# Mutations in a minibinder against the GspE N-terminal domain

The target is a type II secretion system protein GspE N-terminal domain-containing protein from Actinomycetota.

Target sequence: MTEPMRLGDPIPVHLRQKPRLQLGELLIEKGLITPTQLGEALTERREHGGLLGEALVRLGFVFEDELARTLAEQAGVPFVNLDANSVDRYAAGTLPRSLGESLPALPVRFAREGGLVVAVADPTDETLLPQLQTAISCPIVLMVAAASSIRNIWRSFPAVA

Starting binder sequence: MSEEERRTIAEIQALYNELLANPDDERLQERFKEFMKRVEPSSPRLKRAKKKAARKVEELYERARRRR

Structure prediction before any mutation:
């Protein structure tokens, strides 16, 4: 048998290629949106671009924490409510602020086995891991947090002169 | 959707996120209550967003009470 996957191991590429339409279906199944609301969000996305989850939030159909929990469920990755006081500033410092805000992504602590625990907003984003690895060469353990929580924590850090 | 509508929905989201982080903070609770009084539901979408936020916040307060 193969080695068991570590908690938060990077999601294999073939699993991350699952259709994004599953997000809308999961949200309907959880009773968080209706099919009519999904249709409105798909139209909004076609007209203004971006991701389905972003359109749902902009239209007020879901809250970011509801979205993040559903994305975590879809990817089989833990969800966390981030608290700035529990973030290891040395871990966060491994990722440039500009990249952390744009992904968004936030290294929150070092893992016991010598990797880095990184909170991300969308673990199904295929561009995520390559971008993180431009700055992080050690193993990455993923968790999911709301995009605004990640960005707010970055903003809470003192400005670098 | 109007720009005013987008701003109002974004502010509802932001206040909810603050309460999620600090559900027992009485100043945040009062800020949310006062803000929601000022939100005039000018559209069906804003009316629904306002109603959902009120429900989500009440659920949040109930969970916080049970933890005490």
């Amino acid at each position: 048998m193969t080695e068991p996957m570590r908690l938060g191991d990077p999601i294999p590429v073939h699993l991350r290629q699952k259709p994004r339409l599953q997000l809308g279906e999961l949200l309907i199944e959880k009773g968080l949106i209706t099919p009519t609301q999904l249709g409105e969000a798909l139209t909004e996305r076609r007209e203004h671009g971006g991701l389905l989850g972003e359109a749902l939030v902009r239209l007020g159909f879901v809250f970011e924490d509801e979205l993040a929990r559903t994305l975590a469920e879809q990817a089989g990755v833990p969800f966390v409510n981030l608290d700035a006081n529990s973030v290891d500033r040395y871990a966060a410092g491994t990722l440039p602020r500009s990249l952390g805000e744009s992904l968004p992504a936030l290294p929150v602590r070092f893992a016991r086995e010598g990797g880095l625990v990184v909170a991300v907003a969308d673990p199904t984003d295929e561009t995520l891991l390559p971008q993180l690895q431009t700055a992080i060469s050690c193993p990455i353990v993923l968790m999911v947090a709301a995009a605004s929580s990640i960005r707010n924590i970055w903003r809470s850090f003192p400005a670098v002169a | 959707m109007s720009e005013e509508e987008r701003r109002t929905i974004a502010e509802i989201q932001a206040l909810y996120n603050e309460l999620l982080a600090n559900p027992d903070d009485e100043r945040l609770q009062e800020r949310f209550k006062e803000f929601m009084k000022r939100v005039e539901p000018s559209s069906p979408r804003l009316k629904r967003a306002k109603k959902k936020a009120a429900r989500k916040v009440e659920e949040l307060y109930e969970r916080a009470r049970r933890r005490r």

All structures and binding effects described here are computed predictions, not measurements.

## 1. Phenylalanine in place of Ile9

Phenylalanine in place of Ile9, in the binder's first helix, is predicted to be strongly deleterious. The isoleucine rests against target Gly60, whereas the mutant cannot be placed reliably on the target. An aromatic ring may be too bulky so close to the loop backbone. The starting design remains the incumbent.

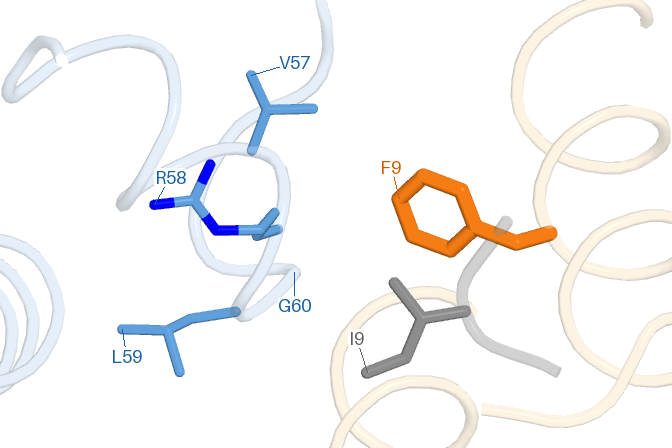
Phenylalanine in place of Ile9 near target Val57, Arg58, Leu59 and Gly60, with the old side chain gray, the new one orange and target residues blue. In every panel, a dashed line is a polar contact in that particular model; the text follows the consensus of the predictions, so the two can differ.

## 2. Phenylalanine in place of Gln13

One helical turn further on, phenylalanine in place of Gln13 is expected to hurt. The glutamine hydrogen-bonds to the backbone of target Val62 and Glu64 and lies against Phe63. A phenylalanine side chain cannot form those bonds, which may be why the mutant's position on the target is uncertain. Gln13 stays.

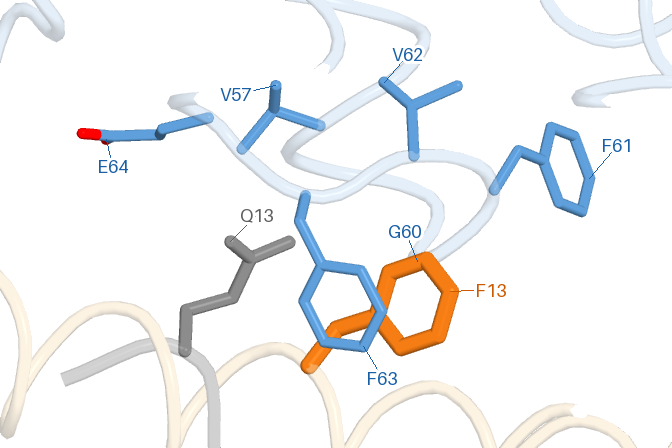
Phenylalanine in place of Gln13, with target Val57 and Gly60 through Glu64.

## 3. Asparagine in place of Arg6

With asparagine in place of Arg6, early in helix 1, the design is much less likely to bind, by the model. The arginine has no consistent target partner in the starting design, and the mutant yields no dependable complex, so the contacts do not explain the loss. The mutation is dropped.

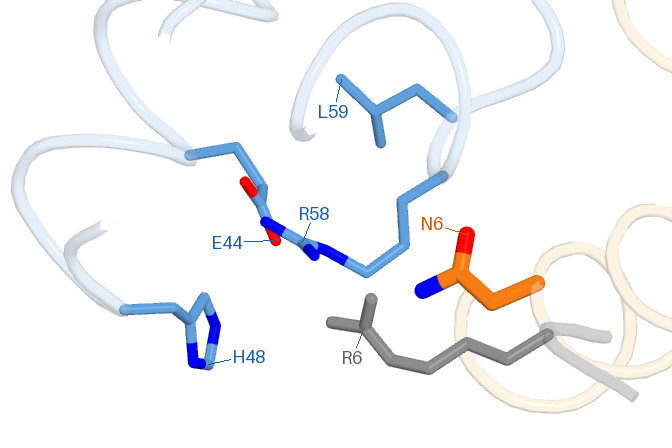
Asparagine in place of Arg6, with target Glu44, His48, Arg58 and Leu59.

## 4. Tyrosine in place of Lys56

The predicted effect of tyrosine in place of Lys56, in helix 3, is strongly negative. The lysine lies along target Phe63 and Glu66 and forms a salt bridge with the latter. No clear binding mode emerges for the mutant, perhaps because a rigid, neutral ring cannot replace a flexible chain with a positive tip. Lys56 is retained.

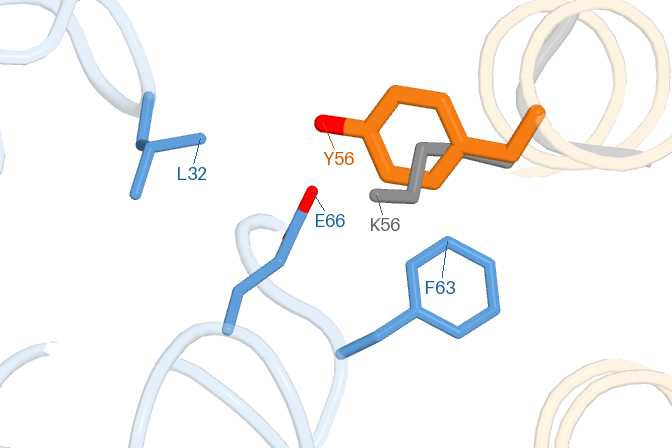
Tyrosine in place of Lys56, overlaid on the earlier design's pose, with target Leu32, Phe63 and Glu66.

## 5. Phenylalanine in place of Leu20

Phenylalanine in place of Leu20, late in helix 1, is expected to help greatly. Leucine contacts only target Asp65, while the ring also reaches Asn81 in a target loop, and this wider coverage plausibly explains the gain.

Nearby, binder Asn17 trades its hydrogen bond to target Ser148 for packing against Glu64 and Ser148. Binder Arg45 loses contact with target Leu59. The Phe20 design becomes the incumbent.

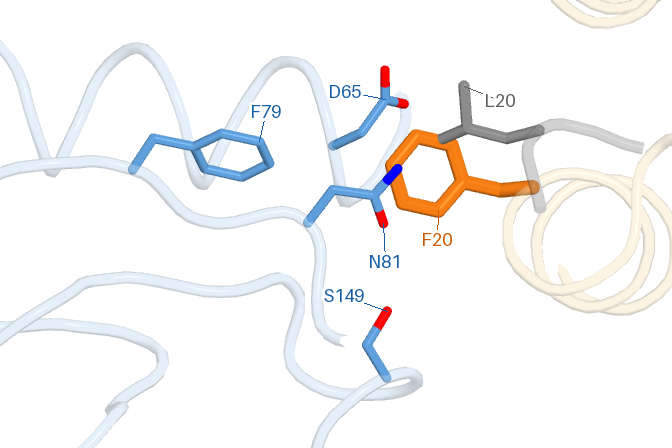
Phenylalanine in place of Leu20, with target Asp65, Phe79, Asn81 and Ser149.

## 6. Glutamine in place of Lys52 and arginine in place of Ala53

Glutamine in place of Lys52 and arginine in place of Ala53, both in helix 3, are together predicted to be highly deleterious. In the incumbent, Lys52 hydrogen-bonds to the backbone of target Phe61, leans on Phe63 and pairs with Glu66, while binder Ala53 just grazes Phe63.

The double mutant has no trustworthy placement. Lost charge at position 52 or crowding at 53 could be responsible, and neither mutation is kept.

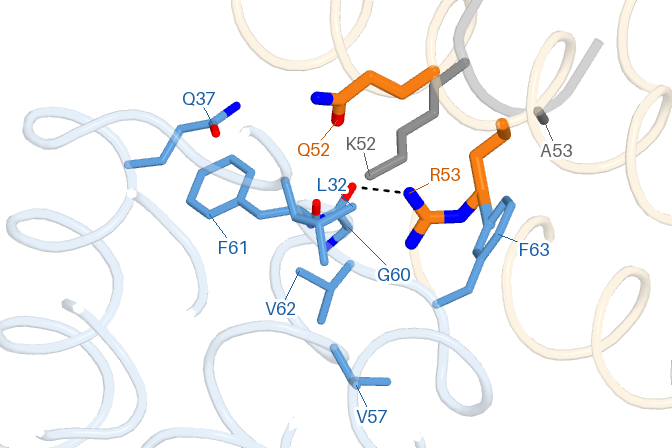
Glutamine in place of Lys52 and arginine in place of Ala53, with target residues including Gly60 through Phe63.

## 7. Histidine in place of Asn17 and serine in place of Phe20

Combining histidine in place of Asn17 with serine in place of Phe20 has a large negative predicted effect. Position 17 shifts from target Glu64 and Ser148 to a hydrogen bond with Ser149, and the small serine gives up the ring's contacts with Asp65 and Asn81.

Salt bridges from binder Arg6 to target Glu44 and from binder Lys56 to target Asp65 also disappear, although binder Gln13 and Arg45 recover earlier contacts. Losing the ring is a plausible cause, but this trial does not isolate it. The incumbent stands.

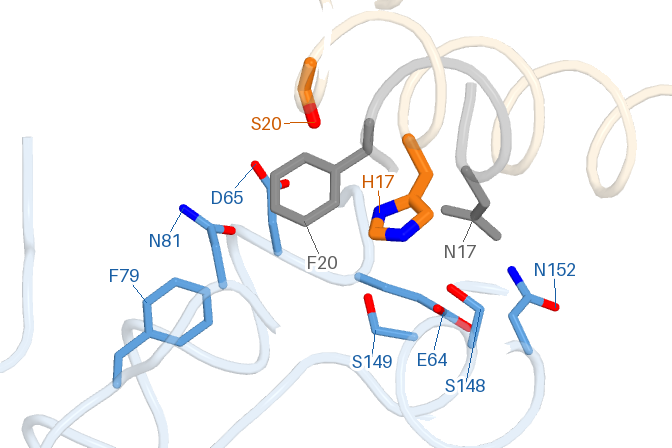
Histidine in place of Asn17 and serine in place of Phe20, with target residues including Glu64, Asp65, Asn81, Ser148 and Ser149.

## 8. Aspartate in place of Arg48 and arginine in place of Lys52

Aspartate in place of Arg48, together with arginine in place of Lys52, is predicted to be beneficial. Position 48, in helix 3, only brushes target Gln37 before and after. Arg52 preserves the hydrogen bond to the target Phe61 backbone and the salt bridge with Glu66, although binder positions 52 and 12 both lose their packing against Phe63.

These contacts give no evident reason for the gain, and neither mutation can be credited alone. Both enter the incumbent.

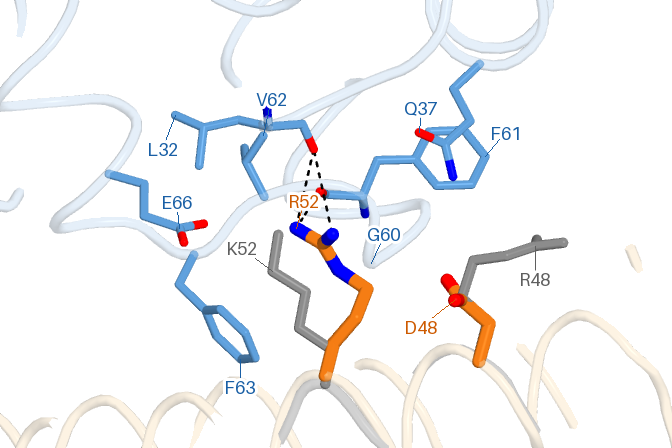
Aspartate in place of Arg48 and arginine in place of Lys52, with target residues including Gln37, Phe61, Phe63 and Glu66.

## 9. Leucine in place of Phe20

Restoring leucine in place of Phe20 is expected to hurt badly. Leucine still meets target Asp65 but falls short of Asn81. Contacts gained elsewhere, including a hydrogen bond from binder Asn17 to target Glu64, do not compensate. This reversal of trial 5 supports the inference that the ring's reach matters, and Phe20 stays.

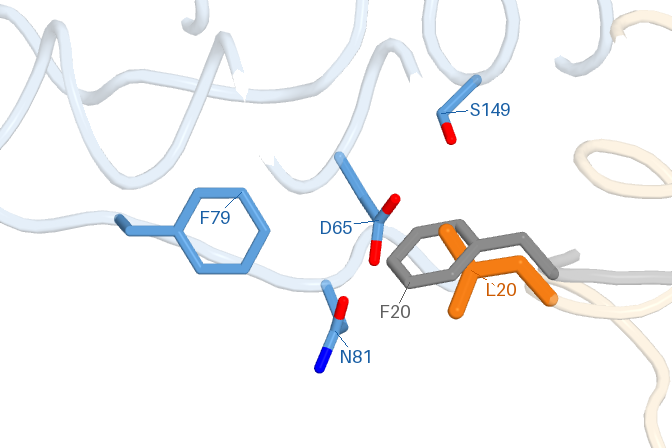
Leucine in place of Phe20, with target Asp65, Phe79, Asn81 and Ser149.

## 10. Aspartate in place of Glu18

Aspartate in place of Glu18 is predicted to be roughly neutral. Neither side chain engages the target consistently from this helix 1 position, so shortening it while keeping its charge probably leaves the interface undisturbed. The incumbent keeps Glu18.

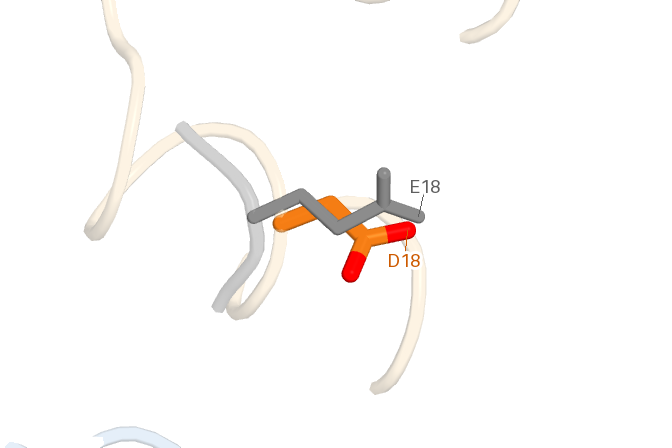
Aspartate in place of Glu18, with no target residue close enough to draw.

## 11. Threonine in place of Arg52

Threonine in place of Arg52 makes the design far less likely to bind, by the model. Threonine touches target Phe63 but forms neither the hydrogen bond to the Phe61 backbone nor the salt bridge with Glu66. Binder Asn17 also loses its packing against target Glu64. A short, neutral side chain seems unable to reach the polar partners of Arg52, which is retained.

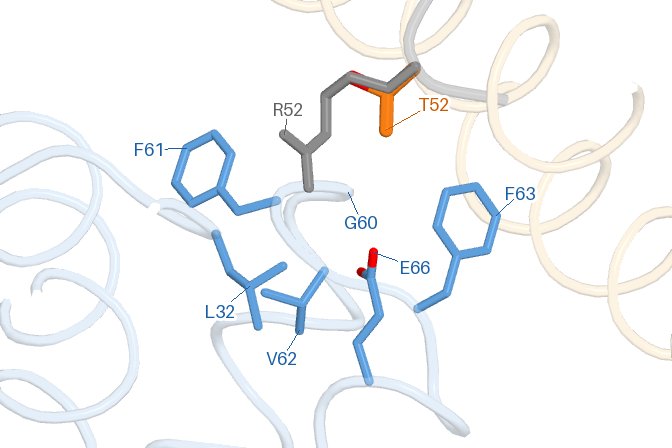
Threonine in place of Arg52, with target Leu32, Gly60 through Phe63, and Glu66.

## 12. Lysine in place of Arg6

For lysine in place of Arg6, the predicted effect is negative. In this incumbent the arginine forms a salt bridge with target Glu44. Lysine finds no lasting partner, and binder Met1 loses contact with target Leu59. Positive charge alone appears insufficient, and arginine's longer reach and broad guanidinium group may matter. Arg6 remains.

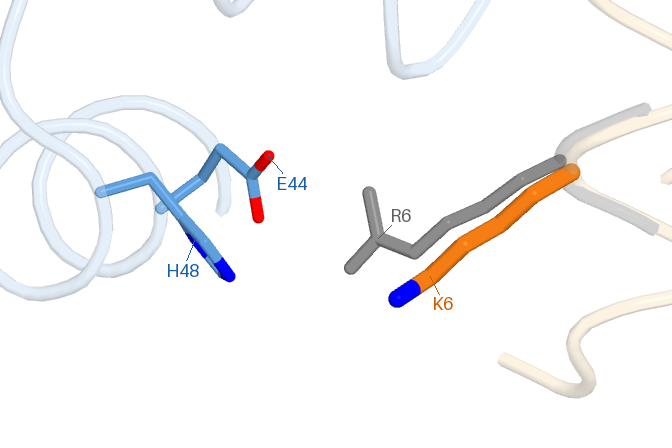
Lysine in place of Arg6, with target Glu44 and His48.

## 13. Arginine in place of Gln13

Arginine in place of Gln13 is predicted to be severely deleterious. The glutamine now hydrogen-bonds to the backbone of target Val57 and Val62 and sits against Val57 and Phe63. Arginine keeps only the Val57 contacts, while binder Asn17 and Phe20 lose their packing against target Glu64 and Asn81, respectively. The longer side chain may unsettle the seating of helix 1, and it is not adopted.

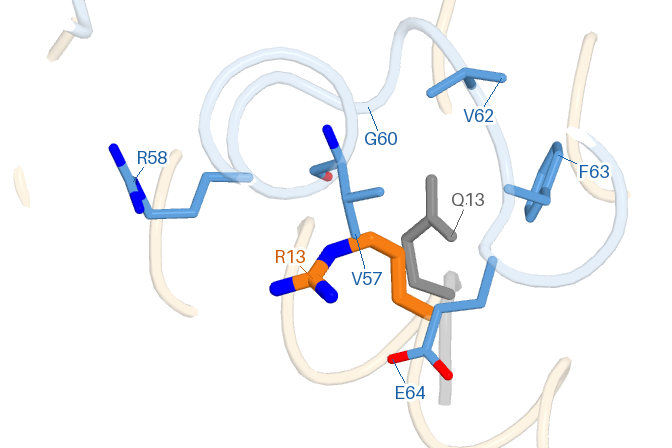
Arginine in place of Gln13, with target residues including Val57, Val62, Phe63 and Glu64.

## 14. Glutamate in place of Arg6 and tyrosine in place of Asn17

Glutamate in place of Arg6, paired with tyrosine in place of Asn17, is expected to hurt greatly. The incumbent's Arg6 pairs with target Glu44 and its Asn17 lies against target Glu64 and Ser148, but the mutant complex is too uncertain to read. Glutamate could repel Glu44, and tyrosine could crowd its site. The two effects cannot be separated, and both mutations are discarded.

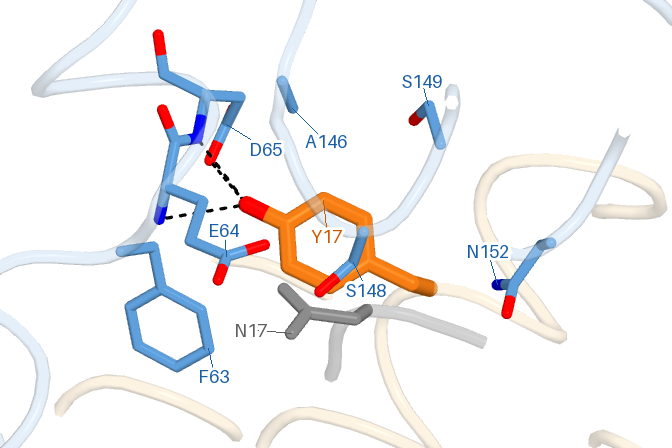
Tyrosine in place of Asn17, with target residues including Glu64, Asp65, Ser148 and Ser149.

## 15. Leucine in place of Ala49

Leucine in place of Ala49, in helix 3, has a positive predicted effect. Alanine makes no regular contact with the target, whereas leucine reaches Gly60 and Phe63, probably burying more of this loop's nonpolar surface.

Binder Arg52 gains a hydrogen bond to the target Gly60 backbone and binder Ala53 settles against Phe63, while binder Met1 leaves target Leu59. Leu49 joins the incumbent.

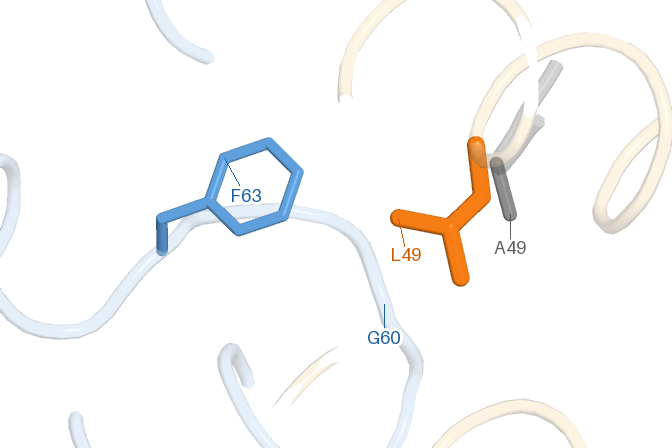
Leucine in place of Ala49, with target Gly60 and Phe63.

## 16. Phenylalanine in place of Tyr61

Phenylalanine in place of the binder's Tyr61 is expected to make little difference. Neither ring maintains contact with the target from this part of helix 3, so the hydroxyl group presumably adds little to the interface. The incumbent is unchanged.

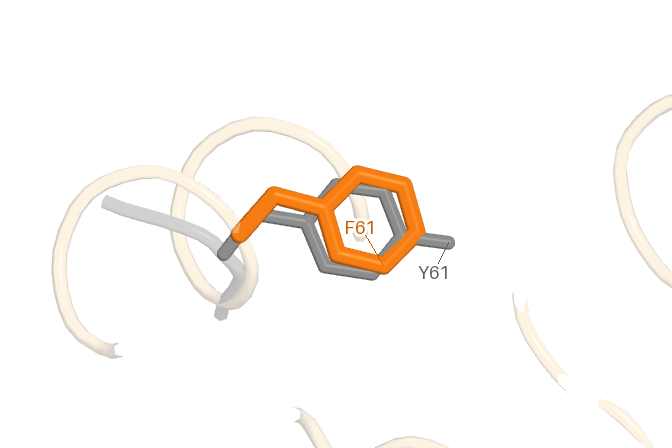
Phenylalanine in place of binder Tyr61, with no target residue near enough to show.

## What the predictions favor

The best design is the incumbent from trial 15, which is far more likely to bind than the starting design, by the model, and has a confidently predicted interface. It carries phenylalanine in place of Leu20, aspartate in place of Arg48, leucine in place of Ala49 and arginine in place of Lys52.

Final binder sequence: MSEEERRTIAEIQALYNELFANPDDERLQERFKEFMKRVEPSSPRLKDLKKRAARKVEELYERARRRR

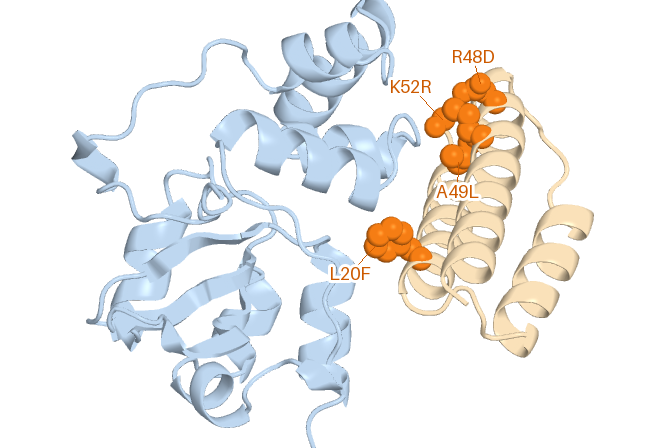
The whole final complex, with the target pale blue, the binder pale orange and side chains that differ from the start as orange spheres.

The predictions favor a binder whose first and third helices cover the target loop from Gly60 to Phe63, bond to its backbone and pair with surrounding acidic residues. On helix 1, they favor arginine at 6 for target Glu44, isoleucine at 9 beside Leu59, and glutamine at 13 for the Val57 and Val62 backbone. Phenylalanine at 20 spans target Asp65 and Asn81. Binder Tyr16 and Asn17 hydrogen-bond to target Asp65 and Glu64, respectively, though neither is mutated alone.

On helix 3, the predictions favor hydrophobic leucine at 49 against target Phe63, which binder Ala53 also touches, and long, positive side chains at 52 and 56. In the final complex, binder Arg52 bonds to the target Gly60 backbone, its earlier links to Phe61 and Glu66 no longer evident. Binder Lys56 pairs with target Asp65 and Glu66, and the untested binder Arg45 with target Glu40.

The changes to avoid, by the model, are an aromatic ring at binder position 9, bulkier residues at 13, smaller ones at 20, neutral ones at 52 or 56, and replacement of Arg6, even by lysine.